# Fitting a nanobody to serine acetyltransferase

How does a binder grip a surface where polar and charged groups lie among exposed aromatic rings? Covering a ring is generally favorable, but burying a polar group costs energy unless its hydrogen bonds to water are replaced. A nanobody faces this problem on serine acetyltransferase from Lactobacillales.

Target sequence: MNNIYSDYYRMYGIDKLSLKHKMLPCTIAPQVRHFILIRKWQATNSKVKKKLLSFKMKHLKKESLVDILPQTKLGLGIYMFHTGIVVVNPNAVLGNNITLSPGVTIGKTVNKYTGFSEYPTIGNNVWIGSNAVIVGNVTIGDNVLIAANSFVTKDVPSDSIVLGNPAIIKSKKNATEGYINNPVKV

Starting nanobody: EVQLVESGGGLVQPGGSLRLSCAASGFTVSDYSMGWFRQAPGQEREFVAWINRPRGITYYSDSAKGRFTISRDNAKNTVYLQMNSLKPEDTGVYFCAKDSTSTTSIDYTLSWGQGTQVTVSS

Modelled complex:
Amino acid sequence: MNNIYSDYYRMYGIDKLSLKHKMLPCTIAPQVRHFILIRKWQATNSKVKKKLLSFKMKHLKKESLVDILPQTKLGLGIYMFHTGIVVVNPNAVLGNNITLSPGVTIGKTVNKYTGFSEYPTIGNNVWIGSNAVIVGNVTIGDNVLIAANSFVTKDVPSDSIVLGNPAIIKSKKNATEGYINNPVKV
Amino acid sequence: EVQLVESGGGLVQPGGSLRLSCAASGFTVSDYSMGWFRQAPGQEREFVAWINRPRGITYYSDSAKGRFTISRDNAKNTVYLQMNSLKPEDTGVYFCAKDSTSTTSIDYTLSWGQGTQVTVSS
Repeated sequence: MNNIYSDYYRMYGIDKLSLKHKMLPCTIAPQVRHFILIRKWQATNSKVKKKLLSFKMKHLKKESLVDILPQTKLGLGIYMFHTGIVVVNPNAVLGNNITLSPGVTIGKTVNKYTGFSEYPTIGNNVWIGSNAVIVGNVTIGDNVLIAANSFVTKDVPSDSIVLGNPAIIKSKKNATEGYINNPVKV
Repeated sequence: EVQLVESGGGLVQPGGSLRLSCAASGFTVSDYSMGWFRQAPGQEREFVAWINRPRGITYYSDSAKGRFTISRDNAKNTVYLQMNSLKPEDTGVYFCAKDSTSTTSIDYTLSWGQGTQVTVSS
């Protein structure tokens, strides 16, 4: 699978642009088009191409509502089934096959003792519900289901369901089984 | 149960070196962000060096950067501060600190050791 289309595969179930999408790229969901640009930006070493891609993403952002910088450490196969504002701090680390619902914020906190900013690290096969907030120096494991409106400020072990504000963590083996559409094999 | 025991302080001439140790018990040092702070007489405790979890990224105050190095030895469950090119203004009590796994709570605080005295004087 071409890594440039791993996010497209999560949405459409095919690893190459369909004929329709090749001929009429504007018919690709805008959040998926945004991720294609992110992956192209990551794949090139040309400073000129990176600037052109960044310019395209800046303009597409008005439609895609994706607030994720292309230098962000992102695993393959990010899925966003609806457009909606999603904010990810560029210093966060995200694994493979993550689902980002509308309104999700993955953000920083400032450590009051050191003055430095701290950011989340998120594992693989994580499903993140609408308007969930994940902030600070937290580590989220693999196979974690984060319910809508969750406020996550502490570590979450692998195989968990997370809900509420403040977040409550419940153990569940393979918690995202059945939630991860078209997972990318890595 | 959580204990942090600092050692390695002492009297040293300007330009000299010291290595501080923070032996931890009751927890595993690699599971938490850890750091060093210092306090000179009549002053507030100030940040010196920090090693973040889980990736072990290090941070330094402006006064420590380039001269001090924080590290950890997971086998010995110990965090170190290597201090080189010491100056009289580095004089103070050095405290080891342990962070928690929840950094956004309003009642969040660090766990502290008892401190070790470092004196830089000719």

All structures and outcomes here are computed predictions, not measurements. Numbering is sequential along each chain and follows no antibody scheme. Every edit is in the binder, and each variant is made from and compared with the working design, the best so far.

## 1. p.Trp50Asn/p.Tyr59Leu/p.Thr101Tyr

In CDR2, Trp50 rests on target Thr114 and Tyr59 on target Phe116, while Thr101 in CDR3 has no regular partner. What would you expect these edits to do to binding?

Probably weaken it greatly. No reliable bound arrangement emerges, so the starting design stays. Removing two aromatic side chains from one target loop may be responsible.

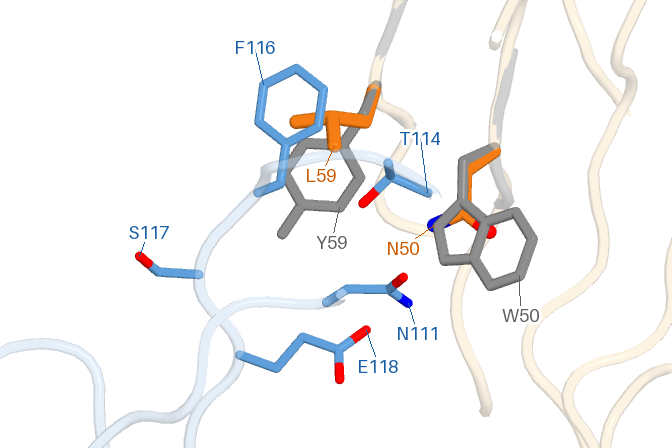
Edits p.Trp50Asn/p.Tyr59Leu, overlaid on the earlier pose near target Thr114 and Phe116, with old side chains gray, new ones orange and target residues blue. These views use one predicted model apiece and draw its polar contacts as dashes; only those that persist from model to model count as bonds in the text.

## 2. p.Thr103Gly/p.Ser105Ala

In CDR3, Thr103 grazes target Thr153 and Ser105 makes no lasting contact. Is the prediction a gain, a loss or no change?

A gain, and both edits carry forward. Ala105 lies against target Gly136, and its backbone hydrogen-bonds to target Thr109 and the backbone of Thr153. Binder Ile106 now meets target Phe151 and Thr153, and binder Tyr108 meets target Glu118, although binder Thr104 leaves target Thr109. Smaller side chains may let the loop settle closer.

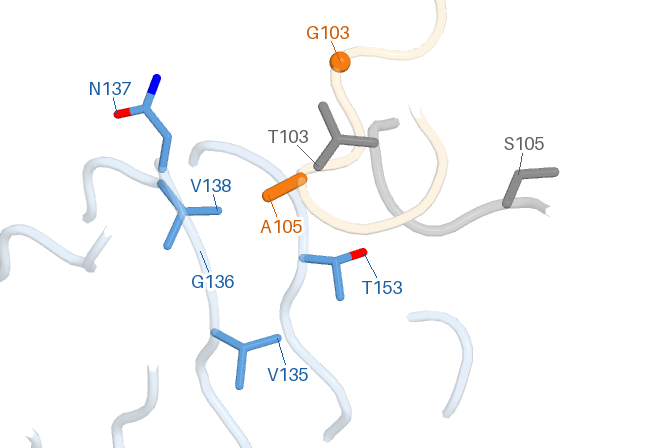
Edits p.Thr103Gly/p.Ser105Ala near target Gly136 and Thr153, with the old binder overlaid on the new pose.

## 3. p.Ser33Arg/p.Arg55His/p.Thr109Pro

Ser33 in CDR1 brushes target Asn137, Arg55 in CDR2 hydrogen-bonds to target Thr121, and Thr109 in CDR3 skims target Tyr113. Are these edits a help, a hindrance or neither?

A large predicted hindrance, so they are dropped. The binder cannot be placed with confidence. A bulky arginine might crowd the interface, or proline might distort CDR3.

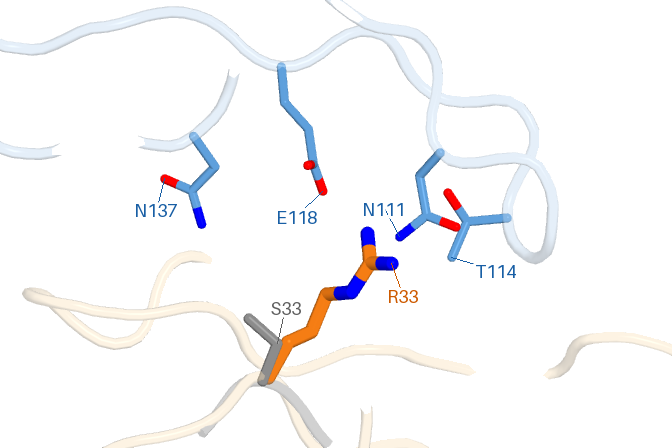
Edit p.Ser33Arg, overlaid on the earlier pose near target Glu118 and Asn137.

## 4. p.Thr104Tyr/p.Ile106Gln

In CDR3, Thr104 lightly touches target Thr153 and Lys154, while Ile106 covers target Phe151 and Thr153. What is the expected affinity change?

A decrease, and the working design stands. Tyr104 reaches target Phe151, but Gln106 finds no steady partner, and binder Ala105 loses its backbone hydrogen bonds and its contact with target Gly136. A hydrophobic side chain at 106 may help seat the neighboring backbone.

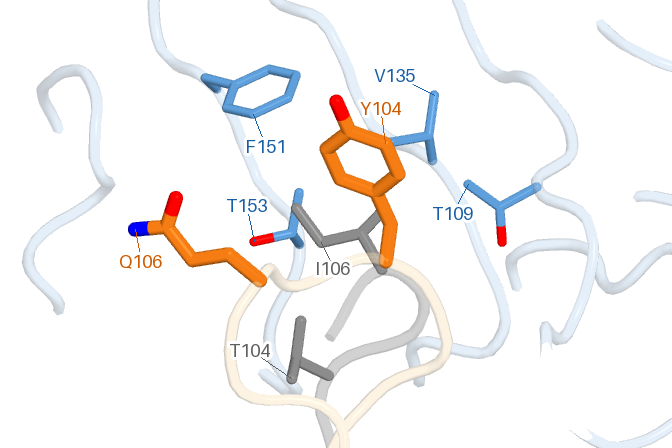
Edits p.Thr104Tyr/p.Ile106Gln near target Phe151 and Thr153, with the old binder overlaid on the new pose.

## 5. p.Ser33His/p.Trp50His/p.Ile106Leu

Ser33 just reaches target Asn137, Trp50 covers target Thr114, and Ile106 sits against target Phe151 and Thr153. Is this variant a tighter or a looser binder than the working design?

Much looser, by prediction, and it is set aside. With no dependable structure the cause is uncertain, though histidine offers far less packing surface than tryptophan.

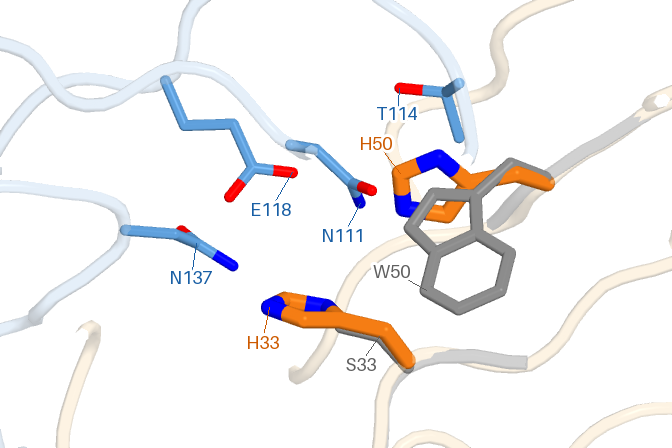
Edits p.Ser33His/p.Trp50His, overlaid on the earlier pose near target Thr114 and Asn137.

## 6. p.Arg53Glu/p.Tyr59Ser/p.Tyr108Met

Arg53 in CDR2 hydrogen-bonds to target Asn137 and forms a salt bridge with target Asp155. Tyr59 leans on target Phe116, and Tyr108 in CDR3 engages target Asn111, Lys112, Tyr113 and Glu118. Would the edited complex be more or less stable?

Far less stable in the model, with no convincing placement, so nothing is kept. Glutamate at 53 would probably repel target Asp155, and two packing rings disappear as well.

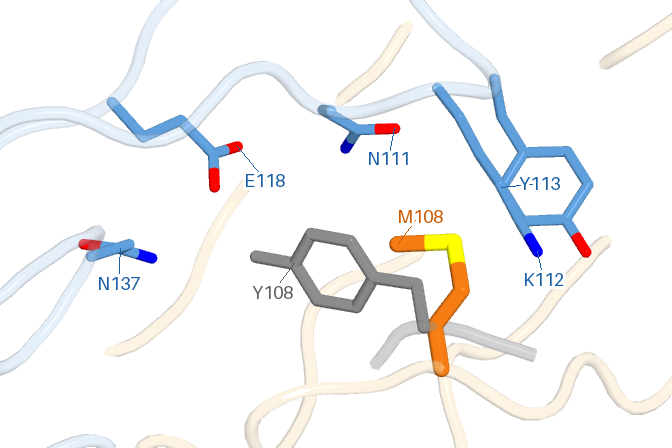
Edit p.Tyr108Met, overlaid on the earlier pose near target Asn111, Tyr113 and Glu118.

## 7. p.Asn52Leu/p.Thr104Asp/p.Ile106Leu

Asn52 in CDR2 grazes target Glu118 and Asn137, Thr104 skims target Thr153 and Lys154, and Ile106 rests on target Phe151 and Thr153. What would you expect to happen to binding strength?

It probably rises, and this becomes the working design. Leu52 presses against both residues that asparagine only grazed, and Leu106 keeps isoleucine's partners. Asp104 hydrogen-bonds to target Thr153 and lies against target Lys154, whose positive charge may suit it. Binder Ala105 trades its bond to target Thr109 for packing against target Thr153. Fuller contact plausibly helps, but no edit is isolated.

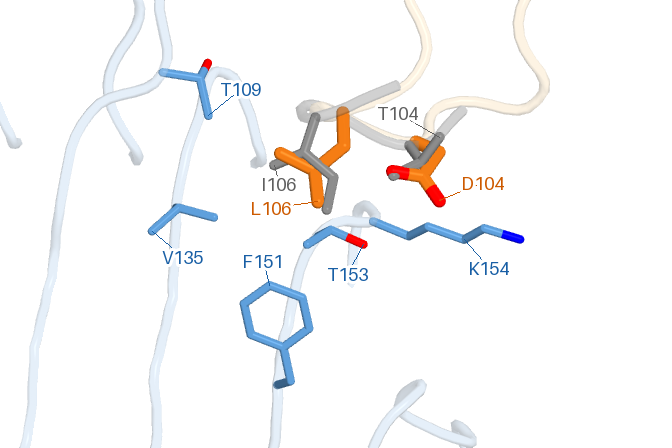
Edits p.Thr104Asp/p.Ile106Leu beside target Phe151, Thr153 and Lys154.

## 8. p.Tyr59Asp/p.Leu110Arg

Tyr59 lies against target Phe116, and Leu110 in CDR3 against target Tyr113. Gain, loss or no change?

A large predicted loss, and the edits are discarded. No trustworthy complex emerges. Both edits put a charge where an aromatic ring was being covered, which probably makes shedding water more costly.

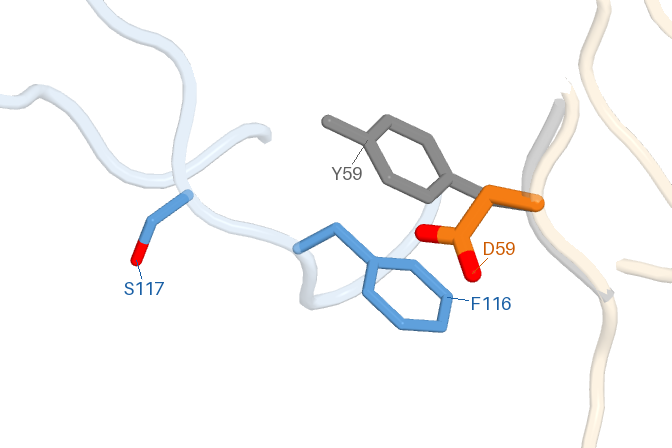
Edit p.Tyr59Asp, overlaid on the earlier pose near target Phe116 and Ser117.

## 9. p.Tyr59Phe/p.Asp104Glu/p.Leu110Ile

Tyr59 and Leu110 cover target Phe116 and Tyr113 respectively, while Asp104 engages target Thr153 and Lys154. What is your verdict: help, hindrance or neither?

A predicted hindrance, so the working design stays. Phe59 and Ile110 retain their aromatic partners, but Glu104 loses the hydrogen bond and only brushes target Thr153 and Lys154. The longer acid may fit less well, though subtler packing changes at the other positions could contribute.

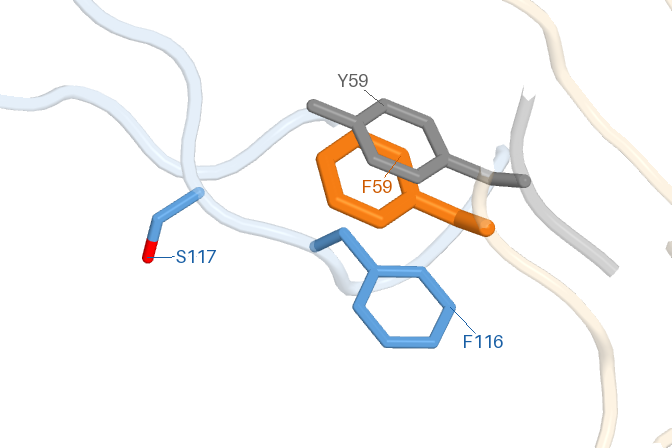
Edit p.Tyr59Phe beside target Phe116 and Ser117.

## 10. p.Trp50Thr/p.Gly103Leu/p.Asp104Gln

Trp50 rests on target Thr114. Gly103 skims target Thr153, Lys154 and Asp155, and Asp104 contacts the first two more firmly. What affinity change is expected?

A large decrease, with no credible bound structure, and the variant is dropped. Losing tryptophan's broad ring may matter, as may putting leucine where glycine lets the loop approach closely.

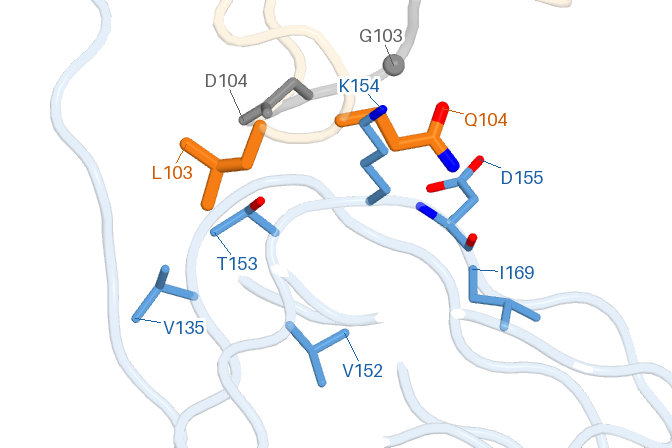
Edits p.Gly103Leu/p.Asp104Gln, overlaid on the earlier pose near target Thr153, Lys154 and Asp155.

## 11. p.Arg55Ser/p.Asp104Phe/p.Tyr108Phe

Arg55 hydrogen-bonds to target Thr121, and Asp104 to target Thr153. Tyr108 hydrogen-bonds to target Thr109 and Glu118 while lying along target Val110 through Tyr113. Is the variant tighter or looser than the working design?

Much looser in the prediction, so it is not kept. All those hydrogen bonds vanish. Ser55 loses steady contact, Phe104 only grazes target Thr153, and binder Ala105 stops packing there. Phe108 keeps most of tyrosine's packing, which suggests that the lost polar contacts matter.

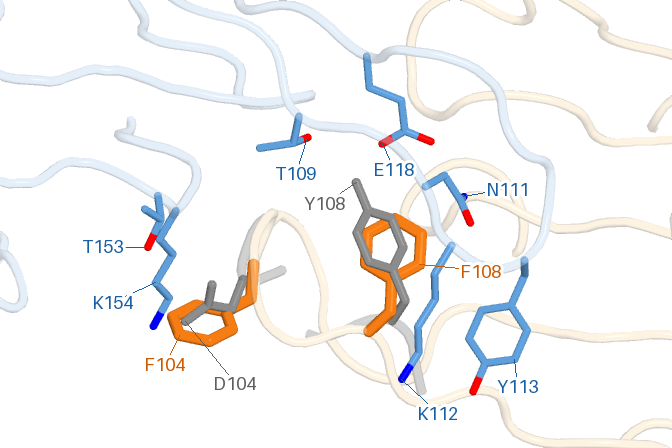
Edits p.Asp104Phe/p.Tyr108Phe beside target Tyr113, Glu118 and Thr153.

## 12. p.Leu52Lys/p.Tyr108Phe/p.Leu110Ile

Leu52 touches target Glu118 and Asn137, Tyr108 holds the same network as before, and Leu110 meets target Tyr113. Would these edits make the complex more or less stable?

Much less stable, as computed, and the working design stands. Ile110 keeps its partner, but Lys52 touches only target Asn137, forming no salt bridge with Glu118. Phe108 retains only target Lys112, and binder Arg55 loses its hydrogen bond. Tyrosine's hydroxyl may help position the ring, although its removal is not tested alone.

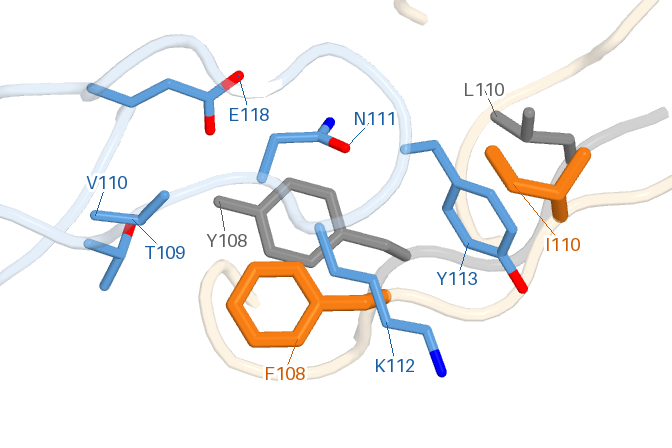
Edits p.Tyr108Phe/p.Leu110Ile beside target Lys112, Tyr113 and Glu118.

## 13. p.Leu52Gln/p.Arg55Met/p.Ala105His

Leu52 lies on target Glu118 and Asn137, and Arg55 bonds to target Thr121. Ala105 nestles against target Gly136 and Thr153, pairing backbones with the latter. What would you expect these edits to do to binding?

Probably weaken it, so they are left behind. His105 keeps its hold on target Thr153 but exchanges target Gly136 for Val138, and binder Asp104 leaves target Lys154. Gln52 retains only target Glu118, and Met55 has no regular partner. The larger residue at 105 may nudge the loop aside.

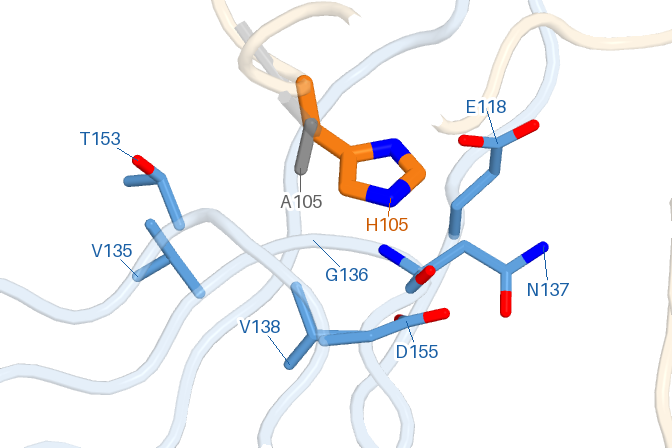
Edit p.Ala105His beside target Gly136, Val138 and Thr153.

## 14. p.Ser102Ala/p.Ala105Pro

Ser102 in CDR3 brushes target Lys154, while Ala105 touches target Gly136 and bonds to the backbone of target Thr153. Gain, loss or no change?

A predicted loss, and neither edit is kept. Pro105 sits against target Thr109 and Thr153 without the backbone bond, probably because proline has no amide hydrogen to donate. Ala102 grazes target Asn137 and Asp155, and binder Arg55 loses its bond to target Thr121.

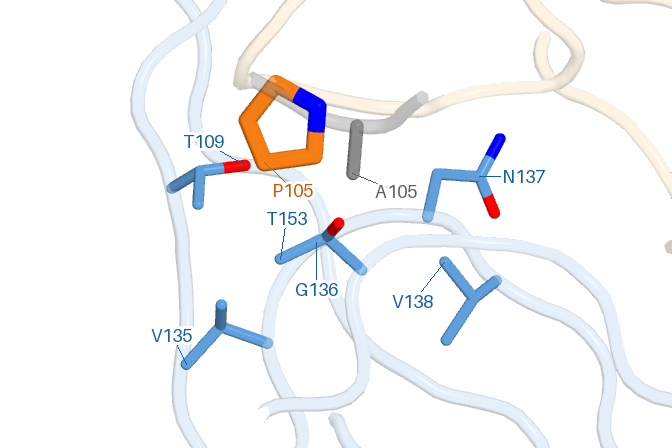
Edit p.Ala105Pro beside target Thr109, Gly136 and Thr153.

## 15. p.Trp50Ser/p.Ser102Ala/p.Leu110Asp

Trp50 covers target Thr114, Ser102 just reaches target Lys154, and Leu110 rests on target Tyr113. Would you call these edits a help, a hindrance or neither?

A large hindrance in the model, so the working design stays. The binder docks differently: Ser50 bonds to the backbone of target Thr114 and touches Phe116, Asp110 bonds to target Tyr119, and Ala102 skims target Lys108. These new contacts apparently cannot replace the original hydrophobic packing.

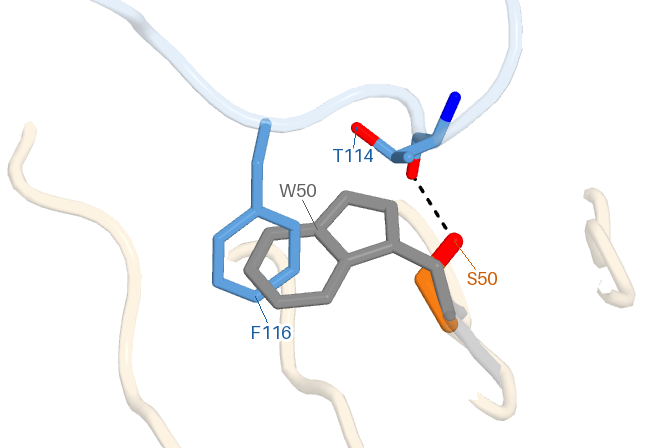
Edit p.Trp50Ser near target Thr114 and Phe116, with the old binder overlaid on the new pose.

## 16. p.Tyr59Val/p.Asp99Glu/p.Asp107Asn

Tyr59 leans on target Phe116, while Asp99 and Asp107 in CDR3 make no lasting contact with the target. What is the expected affinity change?

An increase, and all three edits carry forward. Val59 still meets target Phe116, while Glu99 and Asn107 remain without partners. Binder Gly103 gains a backbone-to-backbone hydrogen bond with target Asp155, and binder Tyr108 a bond to target Asn111. However, binder Asp104 loses its bond to target Thr153, and binder Arg55 nears the like-charged target Lys73. The edited residues' own contacts do not explain the improvement, which may come from a shift in CDR3.

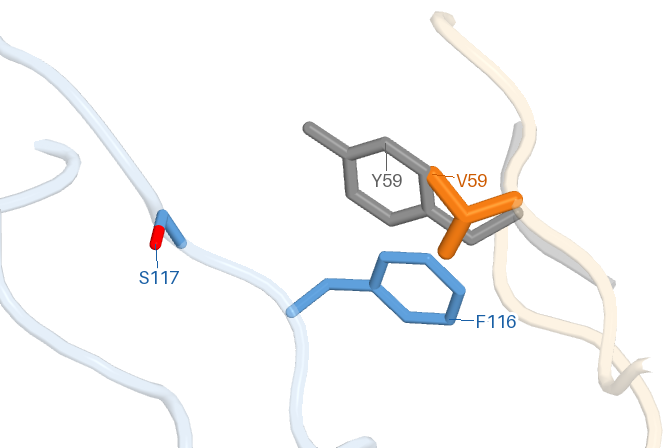
Edit p.Tyr59Val beside target Phe116 and Ser117.

## What does this target want from a binder?

Variant 16 is the best design overall, combining its edits with those of variants 2 and 7. It is predicted to be far better than the start, with moderate confidence in its interface.

Final sequence: EVQLVESGGGLVQPGGSLRLSCAASGFTVSDYSMGWFRQAPGQEREFVAWILRPRGITVYSDSAKGRFTISRDNAKNTVYLQMNSLKPEDTGVYFCAKESTSGDALNYTLSWGQGTQVTVSS

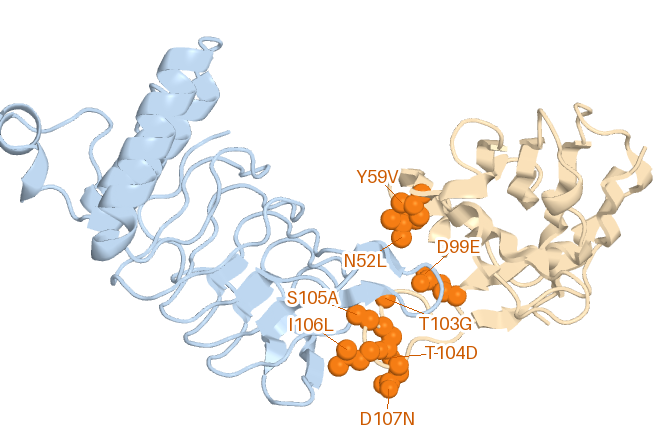
The whole final complex, with the target pale blue, the binder pale orange and side chains that differ from the start as orange spheres.

The predictions favor hydrophobic cover for the target loop bearing Tyr113, Thr114 and Phe116, supplied by binder Trp50, Val59 and Leu110 together with framework Phe37 and Phe47. Position 59 need not be aromatic. Every variant replacing binder Trp50 or the hydrogen-bonding ring of Tyr108 fares far worse, though always alongside other edits.

Near target Thr153, they favor small residues at binder positions 103 and 105 that can pair backbones with the target, a short acid at 104 beside target Lys154, and an aliphatic side chain at 106 against target Phe151. In CDR2, Leu52 rests on target Glu118, while Arg53 links target Asn137, Thr139 and Asp155.

With the caution that no edit is tested alone, the predictions argue against charges at binder positions 59 and 110, charge reversal at 53, smaller residues at 50, bulk or proline at 105, and loss of the hydroxyl at 108.